Reading a minibinder interface on an Rrf2 family regulator

The target is a bacterial transcriptional regulator of the Rrf2 family: MISKSGLHALKALAVLAELPQGSYAGATAIAKKISAPQNYLGKLLQALSREGLLVSQKGLRGGFRLAQDPRKMTLFDVIEPLESVSRWSGCFLGRNSCSSKAPCAVHLRWKTTRDSYLDFLKQTTIADLL

The starting design is an 82-residue minibinder: NNLSDAEQIALAKDIMREAFDDFVRDKARRKGLSPDDVREDNQAVLDMFLDDADEFFEENGVSEDSLREYLRRFANFLRLLQ

Predicted structure:
């Protein structure tokens, strides 16, 4: 399931998506809106900026803004750098013998659940959270 | 192994502190910064993961897989901040 950092990232990006286009918001303002610790959120936003999801700007009117159209930015784009959710492939129980050659009892149900979750992330956008 | 759940969580937290120290040292060297300044600037990340650990393991249980997953998430976050 989505980590606490993933949830903070989604909430922060939703806040930024509601801003007028081209506008920046500082980490302090975003942290207050989503009830996250300010210094931690600042580092999270820096990490997202390094991944190309945000643009940062220094100075009095600086802060962060989305680097992409929120209607095209998927939850997967945000969560994958933080959590590598795509690595959830393979056996739910982690068995070497539970591959395509000898699937375990829950293999098909796990595959269905995992694929549905990944599909949700890939088809839901930041704009959809608004 | 003979470690209790609480002892395994404490060990994972110690591993995170060691990884954080390495991150601070490496970044300070690469950027020509004081290690104390780098630590202060990034301490909130370590604090958040240490605080979140108890909730994570309450929800997911303590196992080799859950311990490795949590440590991986922390290490990955630090990598993004290098």
């Amino acid at each position: 399931m989505i980590s606490k950092s993933g949830l903070h990232a989604l909430k922060a990006l939703a806040v930024l998506a509601e801003l007028p286009q081209g506008s920046y918001a500082g980490a302090t303002a975003i942290a207050k809106k989503i009830s996250a610790p300010q210094n931690y959120l600042g580092k999270l936003l820096q990490a997202l900026s390094r991944e190309g999801l945000l643009v940062s700007q220094k100075g009095l009117r600086g802060g962060f803004r989305l680097a992409q159209d929120p209607r095209k930015m998927t939850l997967f784009d945000v969560i994958e750098p933080l959590e590598s959710v795509s690595r959830w492939s393979g056996c739910f129980l982690g068995r070497n013998s539970c591959s395509s050659k000898a699937p375990c009892a829950v293999h098909l149900r796990w595959k269905t659940t995992r694929d549905s979750y990944l599909d949700f992330l890939k088809q839901t956008t930041i704009a959809d959270l608004l | 192994n003979n470690l209790s759940d609480a002892e395994q969580i404490a060990l994972a937290k110690d591993i995170m502190r060691e990884a954080f120290d390495d991150f601070v040292r490496d970044k300070a060297r690469r950027k020509g910064l004081s290690p104390d300044d780098v630590r202060e600037d990034n301490q909130a990340v370590l604090d958040m993961f240490l605080d979140d650990a108890d909730e994570f393991f309450e929800e997911n249980g303590v196992s080799e897989d859950s311990l490795r997953e949590y440590l991986r998430r922390f290490a990955n976050f630090l990598r993004l901040l290098q």

The site centres on a helical stretch of the target bearing N39, Y40, K43, L44, A47 and R50, flanked by K4 near the N-terminus and by residues from P81 to R87. The binder meets it mainly with its second and third helices. All structures and binding effects here are computed predictions, and none has been measured. Each step makes one mutation in the template, the best design so far.

The binder's A44, in helix 2, rests against the target's N39 and Y40. What happens with A44H? Predicted affinity is much lower, and no reliable bound arrangement emerges. The ring probably needs more room than this spot offers.

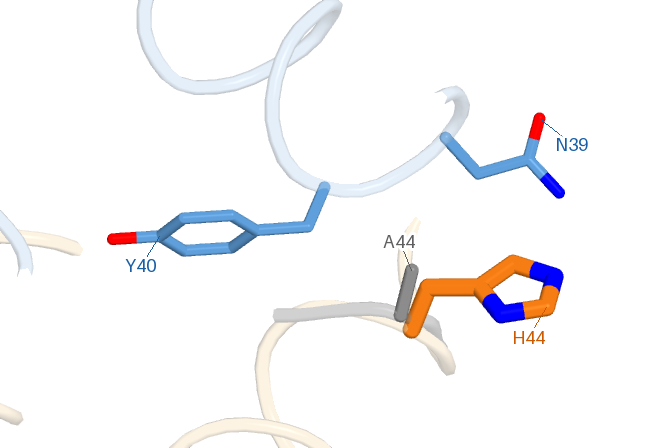
A44H beside the target's N39 and Y40, with the old side chain gray, the new one orange and target residues blue. Each close-up shows one of several predicted models, with close polar atoms joined by dashes; the text follows the consensus of the predictions, so the two can differ.

One turn along, the binder's M48 lies against the target's K4 and Y40. How does M48F fare? It is predicted to be strongly advantageous, and is carried into the template. The phenylalanine keeps both partners and reaches the target's H8, while the binder's F77 trades contact with the target's K43 for L82. A broad, rigid ring plausibly fills this space better than a flexible methionine.

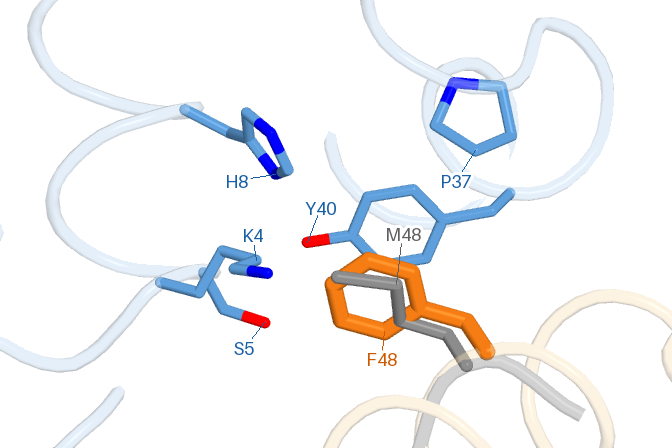
M48F with the target's K4, S5, H8, P37 and Y40.

The binder's I15, in helix 1, has no lasting contact with the target. Does I15E make a difference? Predicted affinity is higher, so E15 joins F48 in the template. The glutamate makes no lasting contact either, leaving the gain unexplained by the interface.

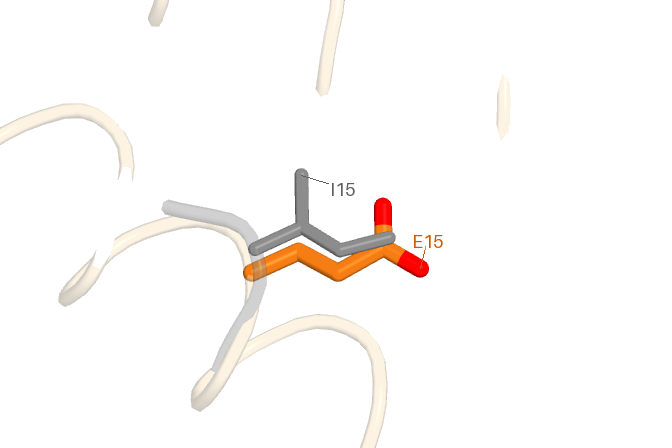
I15E, with no target residue near enough to draw.

What about V62P, in a binder loop where the valine stays clear of the target? The mutation is predicted to be tolerated, with no real gain, and the template stands. Proline also stays clear, and the loop presumably accommodates its restricted backbone.

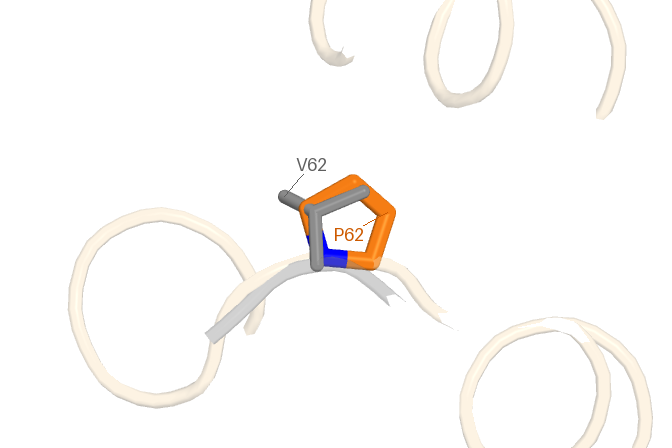
V62P, with no target residue within drawing range.

Return to the binder's A44, against the target's N39 and Y40. What does A44S do? Predicted affinity is about the same, and alanine stays. Serine preserves the packing and hydrogen-bonds to the backbone of both residues. It seems small enough to fit, though burying a hydroxyl may cost as much as those bonds return.

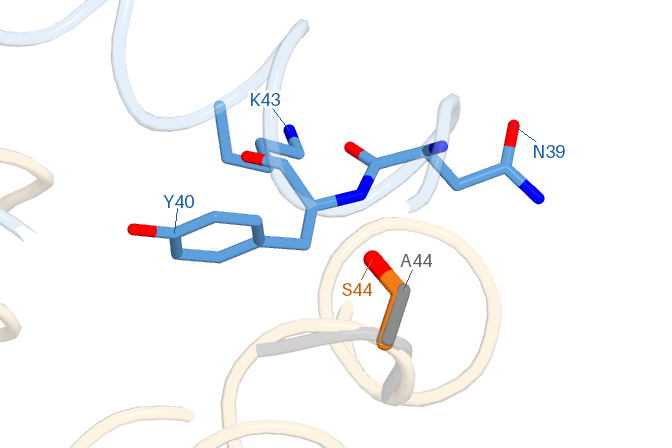
A44S with the target's N39, Y40 and K43.

The binder's D37 belongs to helix 2 but has no steady partner on the target. Does removing its charge with D37A matter? The step is predicted to be neutral and is not kept. Alanine finds no partner either, suggesting that this charge contributes little.

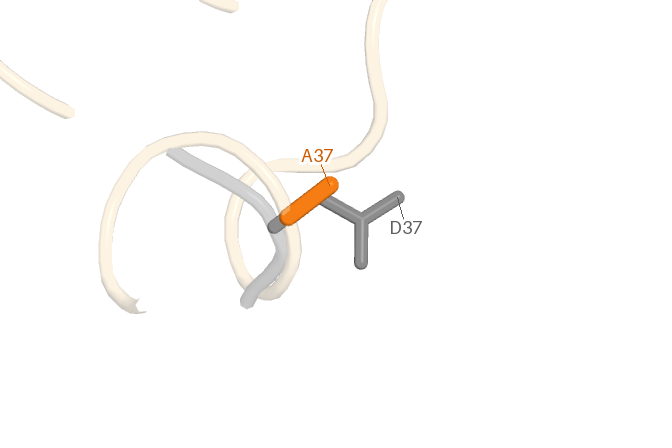
D37A, with no target residue close enough to show.

In helix 3, the binder's N76 hydrogen-bonds to the backbone of the target's P81 and L82. What follows from lengthening it with N76Q? This is predicted to be severely damaging. Glutamine keeps the bond to P81, but only packs against L82 and bonds instead to the target's S84; the binder's F77 also picks up the target's S5. The shorter amide apparently matches the backbone geometry in a way these new contacts cannot replace.

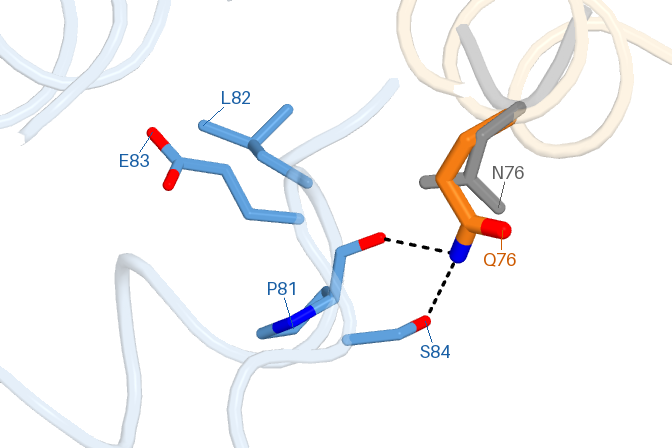
N76Q with the target's P81, L82, E83 and S84.

The template now carries M48F/I15E, and its A44 still rests on the target's N39 and Y40. How does A44H behave in this setting? Predicted affinity is again far lower. This time a bound arrangement is found, with histidine packing on and hydrogen-bonding to N39, but missing Y40. Since alanine and serine both fit, bulk is the likely trouble.

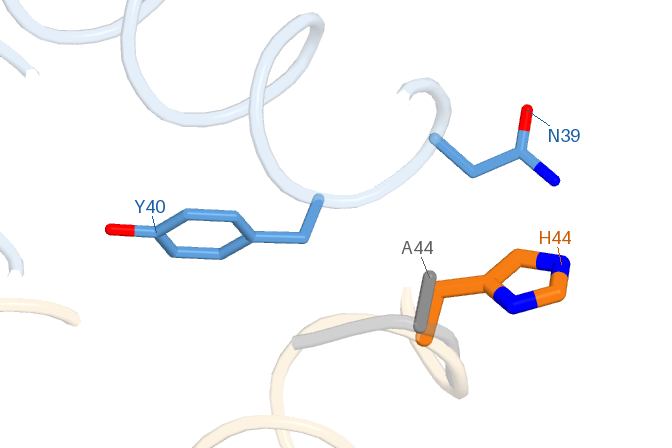
A44H in the updated template, with the target's N39 and Y40.

Next door, the binder's V45 leans on the target's K43. What would you expect from V45R? It is predicted to be highly damaging, and the complex cannot be modelled with confidence. A long, positive side chain beside a lysine probably brings both crowding and repulsion.

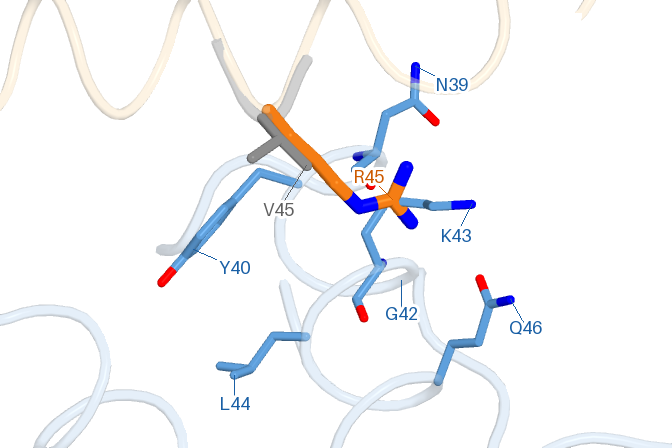
V45R laid onto the template's pose, with the target's N39, Y40, G42, K43, L44 and Q46.

The binder's R73, in helix 3, lies against the target's S3. Where does R73H lead? To a much lower predicted affinity. Histidine still touches S3 and hydrogen-bonds to the target's S3, S5 and L82 backbone, while the binder's A44 loses the target's Y40. The contacts do not clearly explain so large a drop, and they show that added hydrogen bonds need not improve a design.

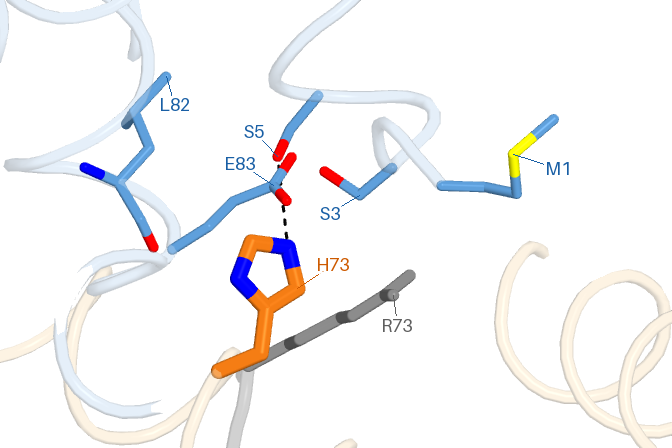
R73H with the target's M1, S3, S5, L82 and E83.

Near the end of helix 3, the binder's L81 sits on the target's K43 and A47, with a backbone hydrogen bond to R50. How is L81Y received? It is predicted to be very damaging. Tyrosine keeps the packing but loses the bond to R50. The binder's N42 also releases the target's K43, its L80 leaves A47, and its K27 no longer lies near R50. The larger ring may be pushing the surrounding interface out of place.

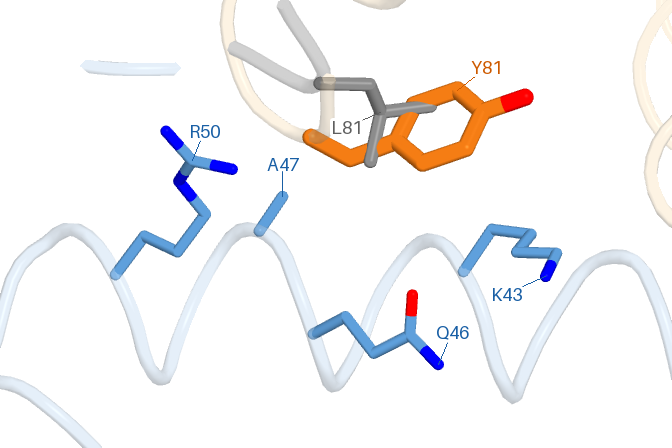
L81Y with the target's K43, Q46, A47 and R50.

In the current template, the binder's F48 nestles among the target's K4, H8, P37 and Y40. What does a hydroxyl change, in F48Y? Predicted affinity is essentially unchanged, so phenylalanine remains. Tyrosine keeps those partners, touches the target's S5, and hydrogen-bonds to H8 and the S5 backbone. Elsewhere the binder's L81 gains the target's Q46 and its A44 loses Y40. The shared six-membered ring probably does most of the work.

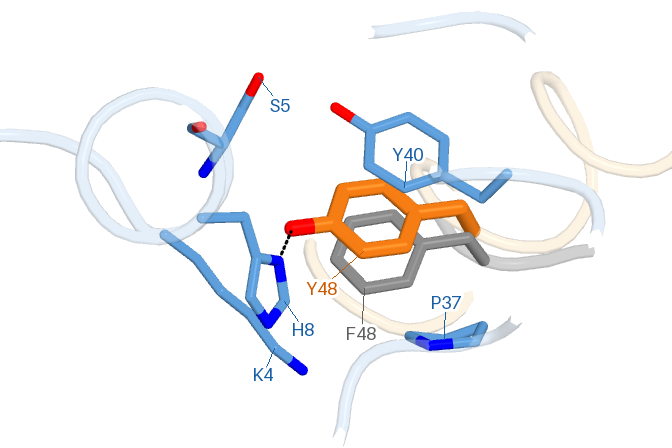
F48Y with the target's K4, S5, H8, P37 and Y40.

Take the binder's R73 again, against the target's S3. What is the effect of R73K, which keeps the charge? Predicted affinity is lower, though the drop is smaller than with histidine. Lysine still touches S3, but the target's R50 loses its bond to the binder's L81 backbone and its proximity to the binder's K27. Both substitutions suggest that length and charge help here, with arginine's broad tip adding something the contacts do not reveal.

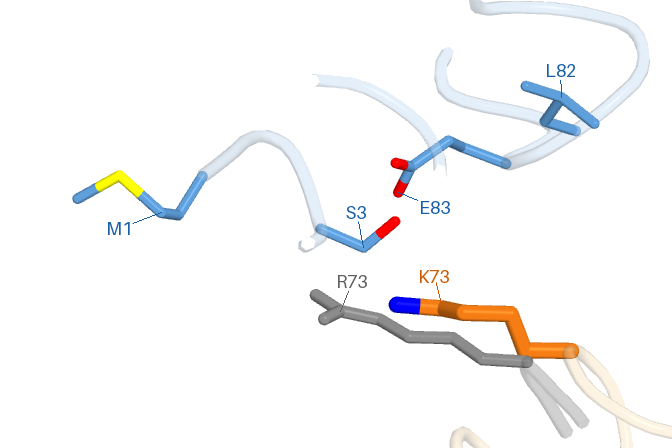
R73K with the target's M1, S3, L82 and E83.

And what of F48H, another ring for the binder position touching the target's K4, H8, P37 and Y40? It is predicted to be damaging. Histidine holds only Y40, although the binder's F77 and L81 gain the target's S5 and Q46 respectively. Smaller and more polar, it probably fails to fill the space that phenylalanine and tyrosine span.

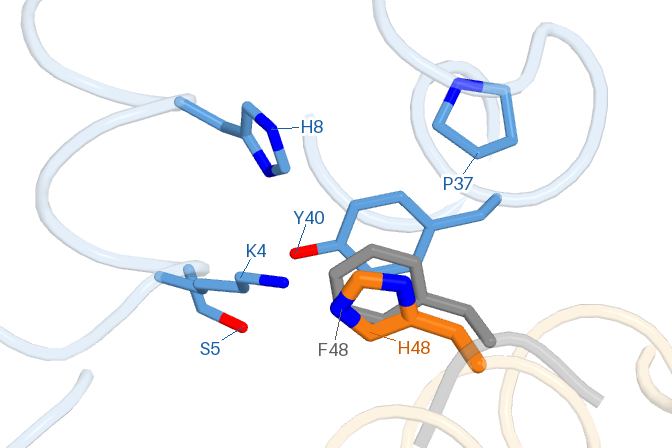
F48H with the target's K4, S5, H8, P37 and Y40.

The binder's N42, in helix 2, hydrogen-bonds to the target's K43. What comes of N42R? Predicted affinity is far lower, with no dependable placement on the target. Arginine likely fails much as it does at binder position 45, here replacing a hydrogen-bond acceptor with a bulky positive group facing lysine.

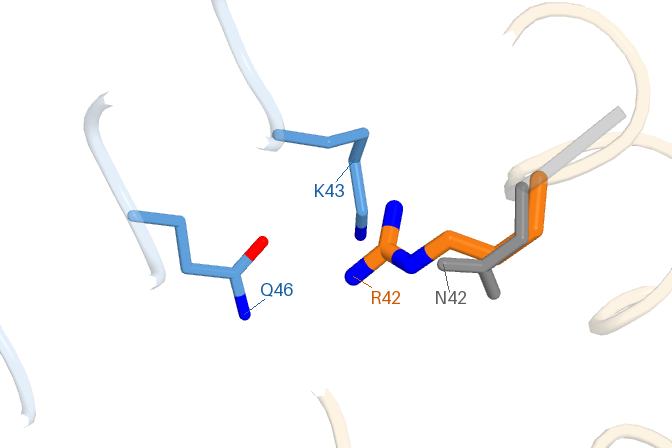
N42R laid onto the template's pose, with the target's K43 and Q46.

The binder's D41 forms a salt bridge with that same target lysine, K43. How does D41Q, polar but uncharged, compare? It is predicted to be severely damaging, and the binding mode becomes uncertain. Losing the negative charge is the likeliest cause, although glutamine is also longer.

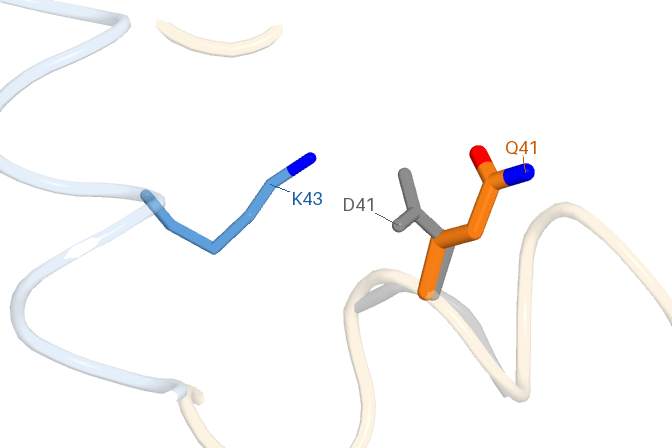
D41Q laid onto the template's pose, with the target's K43.

Consider once more the binder's L81, on the target's K43 and A47 and backbone-bonded to R50. What does its isomer do, in L81I? The mutation is predicted to be tolerated, without improving on the template. Isoleucine retains only K43, and the binder's L80 loses A47. So neither the R50 bond nor this A47 packing appears essential, which points to bulk as tyrosine's problem.

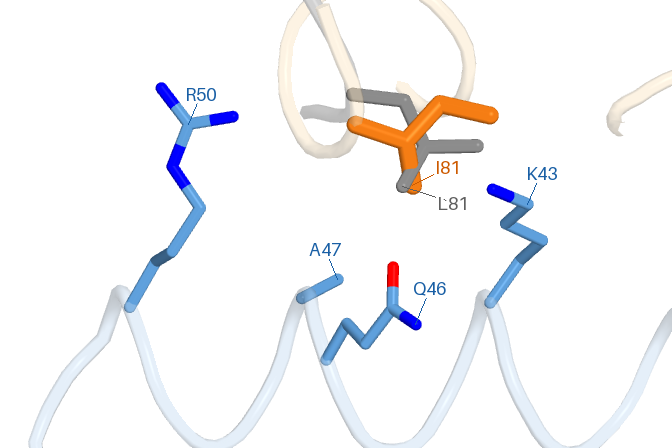
L81I with the target's K43, Q46, A47 and R50.

The best design overall carries M48F/I15E, with a confidently modelled interface and a predicted affinity much higher than the starting design's: NNLSDAEQIALAKDEMREAFDDFVRDKARRKGLSPDDVREDNQAVLDFFLDDADEFFEENGVSEDSLREYLRRFANFLRLLQ

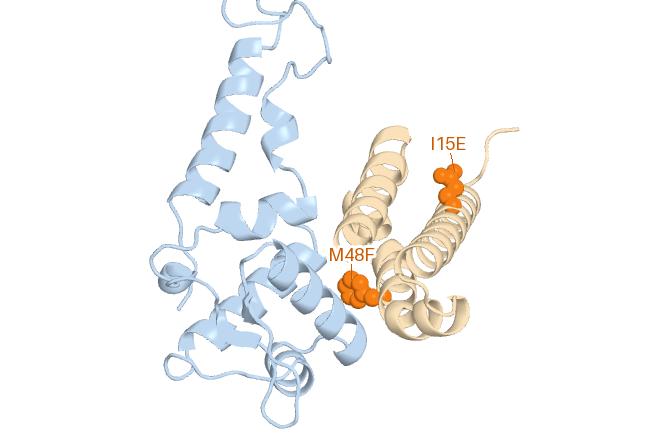
The whole final complex, with the target pale blue, the binder pale orange and the side chains that differ from the start as orange spheres.

What, then, does this target want? The predictions favor a large aromatic ring, phenylalanine or tyrosine, at binder position 48, against the target's K4, H8, P37 and Y40. Around the target's K43 they favor the binder's acidic D41, hydrogen-bonding N42 and compact V45. Binder position 44 should stay as small as alanine or serine, and position 81 suits leucine or isoleucine. Asparagine is preferred at binder position 76 for the target's P81 and L82 backbone, and arginine at 73 beside the target's S3. Glutamate at binder position 15 also helps, for reasons the contacts leave open.

The binder's F77 and L80 add hydrophobic packing, and its E55 and E69 pair with the target's K4 and R87, though none of these is tested by mutation. The predictions argue against placing arginine next to the target's K43, neutralizing the binder's D41, putting bulky rings at binder positions 44 or 81, and trading a good fit for extra hydrogen bonds.